# Nanobody mutations against the SCP2 domain of YusD

The target is the SCP2 domain of YusD, a protein from Bacillus subtilis.

Target sequence: NASTLLITFQGEAEALTVSINEQGEMKKVSPPQTSNLTFYGNQTEIIDLLHGDISLQHLIQSGSLKVKGSFRALLKLEAIL

Starting nanobody (VHH): EVQLVESGGGLVQAGGSLRLFCAASGFPFRNSPMAWLRQAPGKRREWVALIESVGGQEYAKSVKDRFTISRDNAKNTVSLQMNSLKPEDTAIYFCAKRTTIDGYSTVSWGQGTQVTVSS

Predicted structure:
Amino acid sequence: NASTLLITFQGEAEALTVSINEQGEMKKVSPPQTSNLTFYGNQTEIIDLLHGDISLQHLIQSGSLKVKGSFRALLKLEAIL
Amino acid sequence: EVQLVESGGGLVQAGGSLRLFCAASGFPFRNSPMAWLRQAPGKRREWVALIESVGGQEYAKSVKDRFTISRDNAKNTVSLQMNSLKPEDTAIYFCAKRTTIDGYSTVSWGQGTQVTVSS
């Protein structure tokens, strides 16, 4: 079935959950259920990411975002990045 | 120190079979789920197979029913039996584990072993 991944981006004050398809397209989910992955980082960079001003791969590689989640979800993320 | 060393790769004709091995050390292997990833030239790294610590298995759609993941907790090894190989299976294959530091996770993998499937 579709490789949709639910991801929560947790900033200092706010959290936002999106779904990401195999093509890397993000769609906001409201209200979110339990997500497969949670990224933690700075609120400004998360906003820039969601506006398309900076890539998820860049933020992960720079260490700006850190992640928690199941191994299965982390493996699926490797296929999207 | 965590080490993952893949072996068993090589050149094989389409329709053939190959068995990969991963030697693991430096972590509590028996309690760790393990996986195989692969990366073909010019493509992103993709998940291939996962095996739970107690032996449950899961496969990517593209390899299901052709590949079998297994583990040997006495030898700290993971294996990938690859049957009915296709040219699109050509890739570097990596053995992978989750690494968790202070509750945050990454995926760690070894140097990889090249599998080349000729038509």

The target site combines a helical surface, bearing Phe71, Arg72, Leu74 and Leu75, with a strand running from Lys66 to Lys68 and the loop between them. Numbering is sequential along each chain and follows no antibody scheme.

All structures and binding outcomes here are computed predictions, not measurements. Each mutant is compared with the parent sequence, meaning the best design so far, and all mutations are in the binder.

## Pro33 to Glu, Arg98 to Trp, Ser105 to Ala

What happens with one mutation in CDR1 and two in CDR3?

Result: Predicted affinity is higher, and this mutant becomes the parent sequence. Trp98 gives up arginine's hydrogen bond to the target's Gly69 backbone but adds packing against target Leu37, Val67, Gly69 and Ser70, while retaining Phe71 and Leu74. Glu33 still touches target Phe71, and Ala105 keeps the backbone hydrogen bond to target Val67. The broad indole ring plausibly helps, though its share is not isolated here.

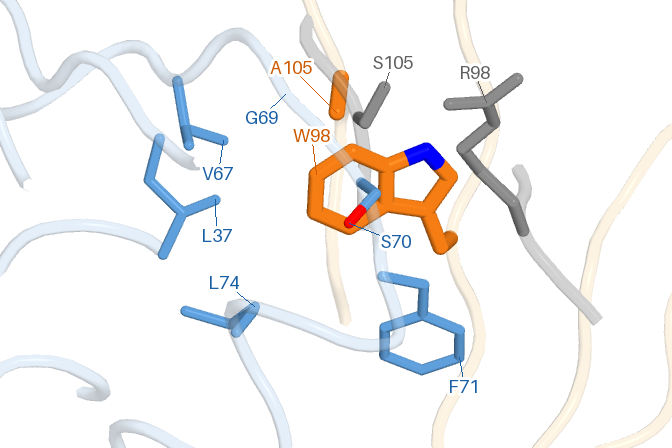
Arg98 to Trp and Ser105 to Ala, with old side chains gray, new ones orange, and target residues including Val67 and Phe71 blue. Each close-up shows one of several predicted models, with close polar atoms joined by dashes; the text counts only contacts that most of the models share.

## Ala35 to Thr, Trp98 to Tyr, Val107 to Met

How does a smaller CDR3 ring fare with larger residues at 35 in CDR1 and 107 in CDR3?

Result: Predicted binding is much weaker. In the parent sequence, these positions cover target Ile60, Phe71, Leu74 and Leu75, among others. That hydrophobic fit may be disrupted, but the mutant has no reliable pose to inspect.

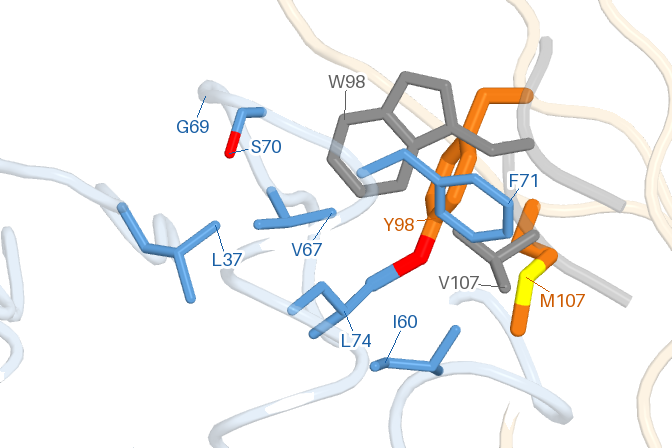
Trp98 to Tyr and Val107 to Met, with target Ile60, Phe71 and Leu74.

## Thr99 to Leu

Does a more hydrophobic residue at this CDR3 position matter?

Result: Predicted affinity is about the same, so the parent sequence stays. Neither residue makes lasting contact with the target.

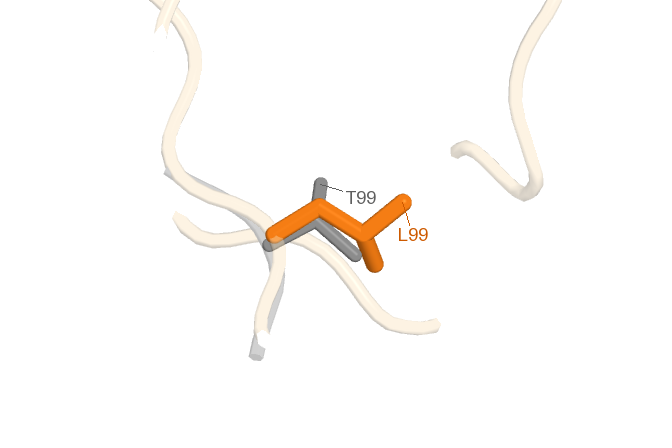
Thr99 to Leu, with no target residue close enough to draw.

## Leu50 to Trp

What does a large aromatic side chain do in CDR2?

Result: Predicted binding hardly changes, and Leu50 remains. Both residues lie against target Phe71, Arg72 and Leu75, so the extra bulk reaches no new partner.

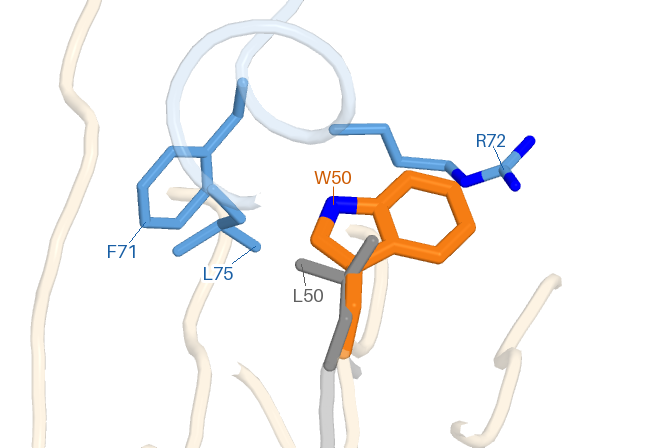
Leu50 to Trp, with target Phe71, Arg72 and Leu75.

## Tyr104 to Leu

What if an aliphatic side chain replaces this CDR3 ring?

Result: Predicted affinity is slightly higher, and Leu104 is carried forward. It keeps tyrosine's contacts with target Tyr40 and Lys66 but loses Lys68. Binder Thr106 now touches target Lys66, and binder Trp109 gains a backbone hydrogen bond to target Gln61. Other contacts disappear, leaving the small gain without a clear cause.

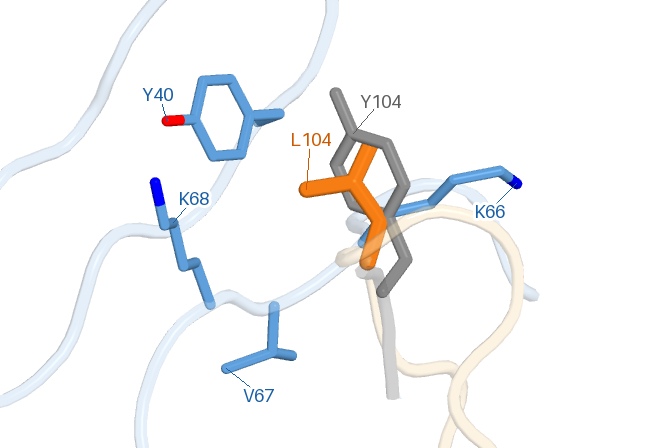
Tyr104 to Leu, with target Tyr40, Lys66 and Lys68.

## Glu33 to Trp, Ala96 to Trp, Ser108 to Tyr

What follows from three new aromatic residues across CDR1 and CDR3?

Result: By the model, this mutant is far less likely to bind. In the parent sequence, Glu33 rests on target Phe71, while Ala96 and Ser108 only graze target Phe71 and Gln61, respectively. The rings may crowd the interface, though no dependable pose confirms this.

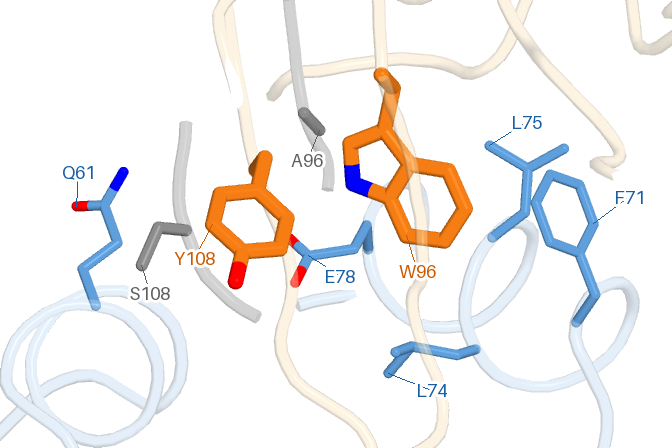
Ala96 to Trp and Ser108 to Tyr, with target Gln61, Phe71 and Leu74.

## Glu58 to Asp

Does the length of this CDR2 acid matter?

Result: Predicted affinity is essentially unchanged, and the parent sequence keeps Glu58. Aspartate loses the packing against target Arg72 but preserves the salt bridge, suggesting that either length can supply the charge.

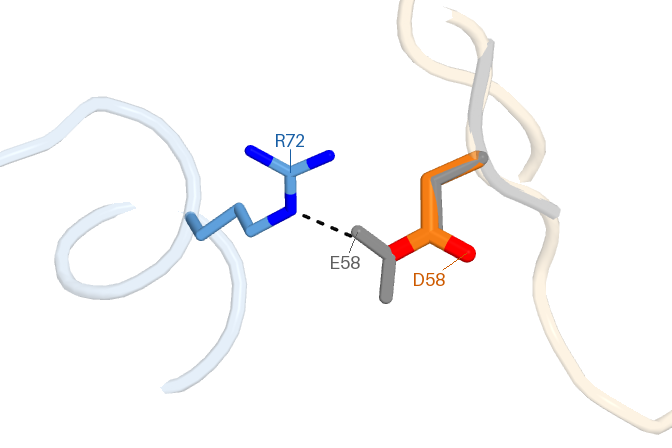
Glu58 to Asp, with target Arg72.

## Met34 to Ile, Trp98 to Phe, Gly103 to Lys

How does a branched CDR1 residue combine with a smaller ring and an added charge in CDR3?

Result: Predicted affinity is far lower, and the model cannot place the binder with confidence. Met34 and Gly103 scarcely reach the target in the parent sequence, whereas Trp98 is extensively packed. Losing tryptophan is a reasonable suspect, but so is losing glycine's flexibility.

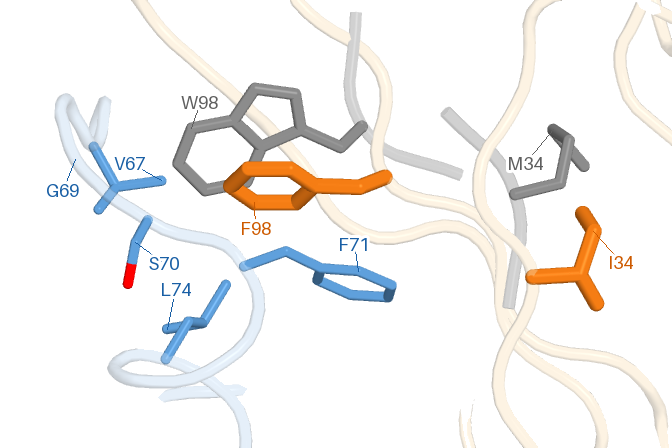
Trp98 to Phe and Met34 to Ile, with target Val67, Phe71 and Leu74.

## Leu104 to Tyr, Ala105 to Tyr, Ser108 to Tyr

What do three tyrosines do in CDR3?

Result: Much weaker binding is predicted, with no trustworthy pose. Tyr104 was only slightly less favorable earlier, which points toward the other two mutations. Ala105 sits against target Val67, backbone bonded to backbone, and a ring might disturb that pairing. Tyr108, replacing a serine near target Gln61, could also contribute.

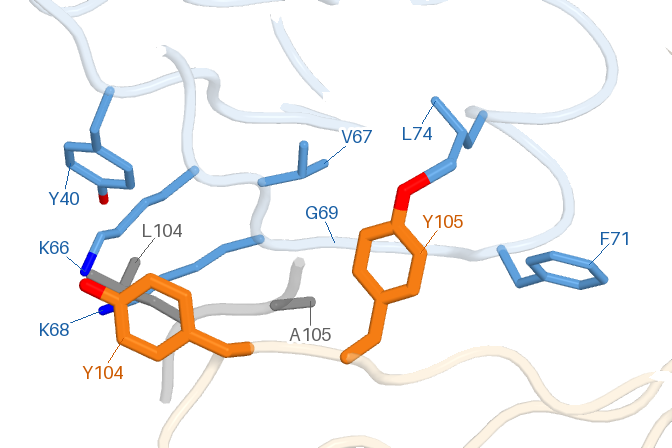
Leu104 to Tyr and Ala105 to Tyr, with target Tyr40, Lys66 and Val67.

## Trp98 to Gln, Thr99 to Leu, Leu104 to Phe

What if CDR3 turns polar at 98, hydrophobic at 99 and aromatic at 104?

Result: The mutant is much less likely to bind, by the model. Gln98 hydrogen-bonds to the target's Gly69 backbone and retains Phe71 and Leu74, but loses packing on Val67 and Ser70. Phe104 adds contacts with target Val67 and Lys68. Since Leu99 alone was neutral, lost indole packing may outweigh these additions.

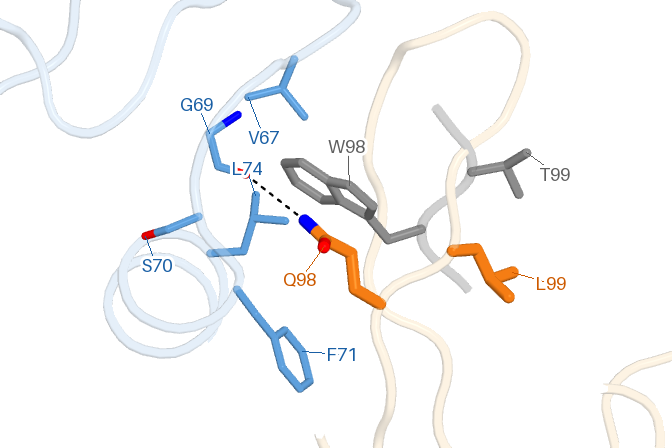
Trp98 to Gln and Thr99 to Leu, with target Gly69, Phe71 and Leu74.

## Ala35 to Trp, Glu58 to Tyr, Ala96 to Val

How does the binder respond to a larger residue in each CDR?

Result: Predicted binding is far weaker. Trp35 adds contact with target Arg72 and Val96 presses on target Phe71, but Tyr58 cannot keep the Arg72 salt bridge. Binder Glu33 also leaves target Phe71. Lost charge pairing and crowding are both possible causes.

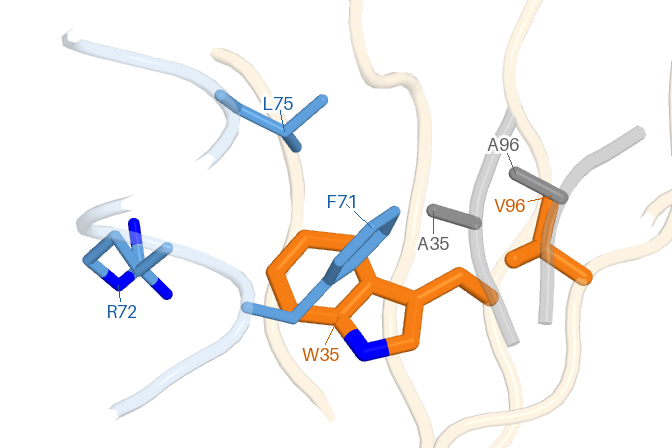
Ala35 to Trp and Ala96 to Val, with target Phe71, Arg72 and Leu75.

## Gly56 to Ile

Does adding a side chain here in CDR2 make a difference?

Result: Predicted affinity stays about level, and Gly56 is retained. Neither residue steadily engages the target, so the added hydrophobic surface apparently goes unused.

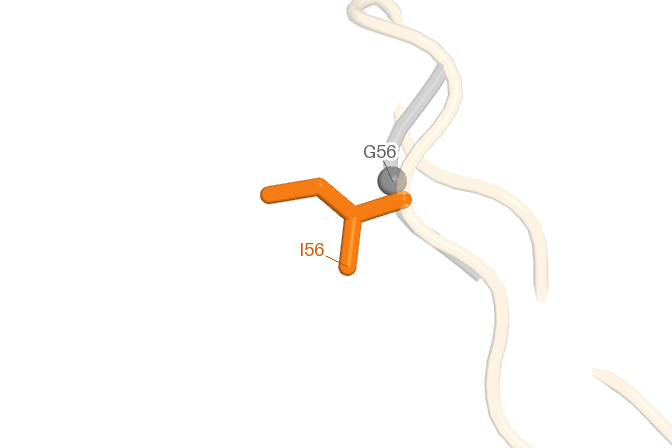
Gly56 to Ile, with no target residue within drawing range.

## Asp102 to Gly

What comes of removing this CDR3 charge?

Result: The model finds binding about equally likely, and Asp102 stays. The position has no consistent target partner before or after mutation.

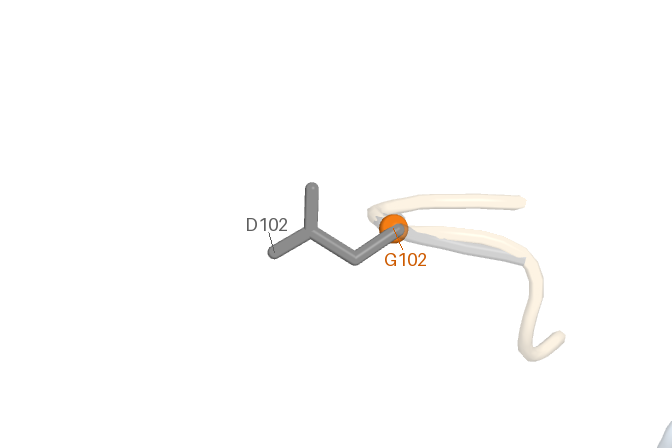
Asp102 to Gly, with no target residue near enough to show.

## Trp98 to Leu, Leu104 to Phe, Val107 to Asp

What if CDR3 loses one ring, gains another and takes on an acid?

Result: Predicted affinity is much lower, and the pose is uncertain. Leucine offers less surface than Trp98, while Asp107 puts a charge where valine met the target's nonpolar Ile60 and Leu74. Either could be costly.

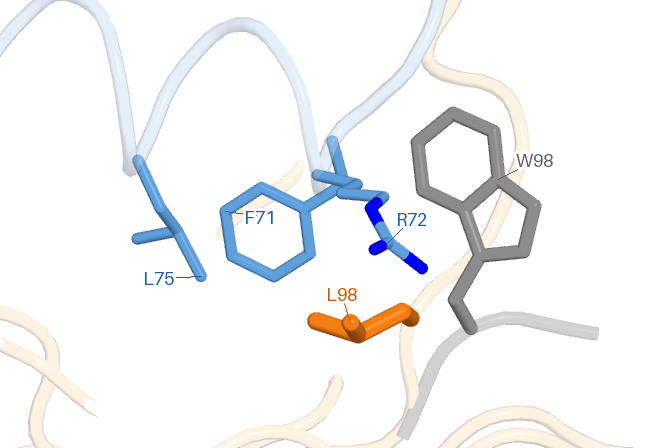
Trp98 to Leu, with the old binder laid onto the new pose beside target Phe71, Arg72 and Leu75.

## Lys97 to Ala, Trp98 to Tyr, Ser108 to Asn

How does Tyr98 fare alongside two other CDR3 mutations?

Result: Binding is predicted to be far weaker. Tyr98 hydrogen-bonds to the target's Gly69 backbone but does not pack against Val67. Positions 97 and 108 remain marginal contacts, while binder Arg45 loses a salt bridge to target Glu78. As with glutamine, a hydrogen bond seems a poor substitute for the indole, although the other mutations may matter.

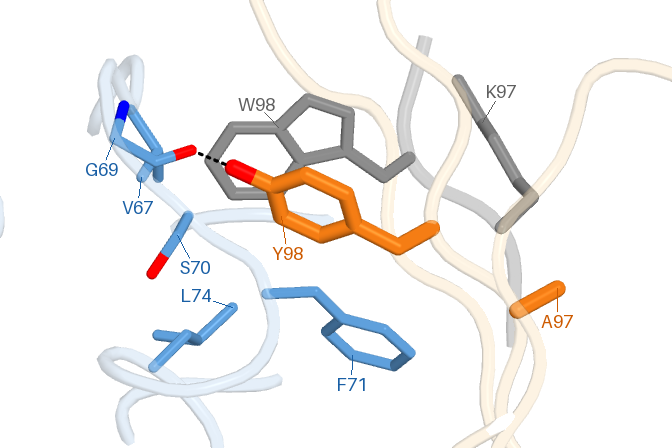
Trp98 to Tyr and Lys97 to Ala, with target Val67, Gly69 and Phe71.

## Glu58 to Asp, Thr99 to Leu, Thr106 to Asp

What happens when two previously tested mutations join a new CDR3 acid?

Result: Predicted binding is stronger, and all three enter the parent sequence. Asp58 keeps both the packing and the salt bridge with target Arg72, Leu99 has no steady partner, and Asp106 loses threonine's contact with target Lys66. Binder Arg45 regains a hydrogen bond to target Gln57, and binder Leu50 again touches target Arg72. Asp58 and Leu99 were each neutral alone, suggesting a role for Asp106 or the combination, but the contacts do not settle why.

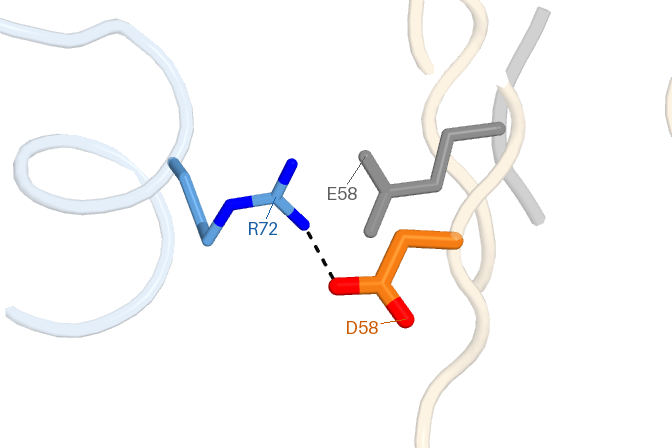
Glu58 to Asp, beside target Arg72.

## Trp98 to Phe

What does a smaller ring at this CDR3 position do on its own?

Result: Predicted affinity is lower, so Trp98 stays. Phenylalanine keeps target Ser70 and Phe71 but loses Val67, Lys68, Gly69 and Leu74. This isolated mutation supports the inference that tryptophan's reach from strand to helix matters.

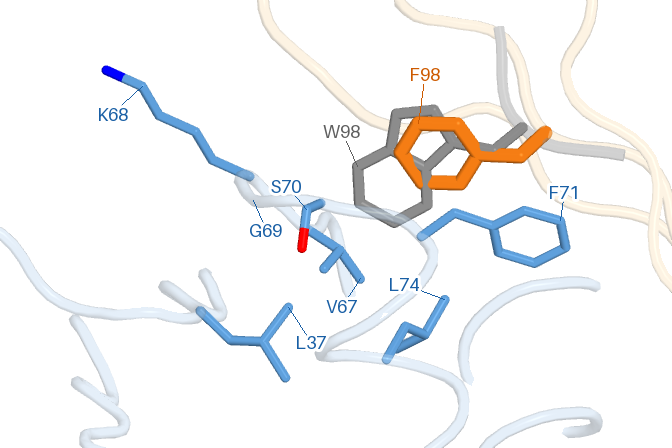
Trp98 to Phe, with target residues including Val67, Ser70, Phe71 and Leu74.

## The best design

The best design carries Glu33, Asp58, Trp98, Leu99, Leu104, Ala105 and Asp106. Its modelled interface is confident, and its predicted affinity is far higher than the starting nanobody's.

Final sequence: EVQLVESGGGLVQAGGSLRLFCAASGFPFRNSEMAWLRQAPGKRREWVALIESVGGQDYAKSVKDRFTISRDNAKNTVSLQMNSLKPEDTAIYFCAKWLTIDGLADVSWGQGTQVTVSS

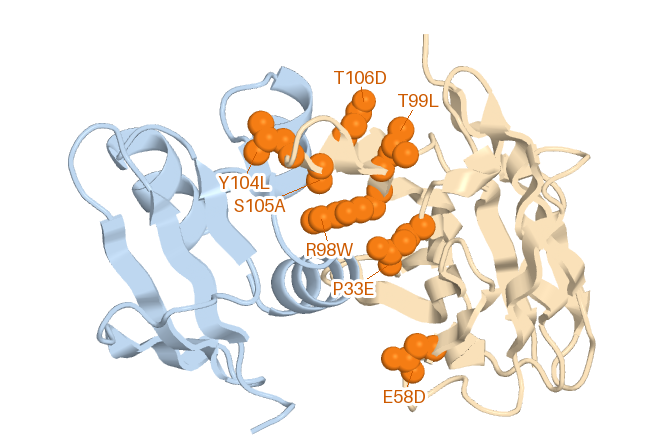
The final complex, with the target pale blue, the binder pale orange and side chains that differ from the start as orange spheres.

## What does this target want from a binder?

The predictions favor tryptophan at binder position 98, spanning target Val67 to Phe71 and Leu74. Every mutant replacing it has weaker predicted binding. They also favor an acid at 58 facing target Arg72, a small residue at 105 pairing with the target's Val67 backbone and, slightly, leucine at 104.

Hydrophobic binder residues Leu37, Trp47, Leu50 and Val107 cover the target's Phe71, Leu74 and Leu75. In the framework, Arg44 holds the target's C-terminal end, Arg45 pairs with target Glu78, and Trp109 lies against target Ile60.

The predictions argue against shrinking residue 98. With less certainty, because these mutations come in groups, they also discourage bulk at 33, 35, 96, 105 and 108, an acid at 107, and loss of the charge at 58.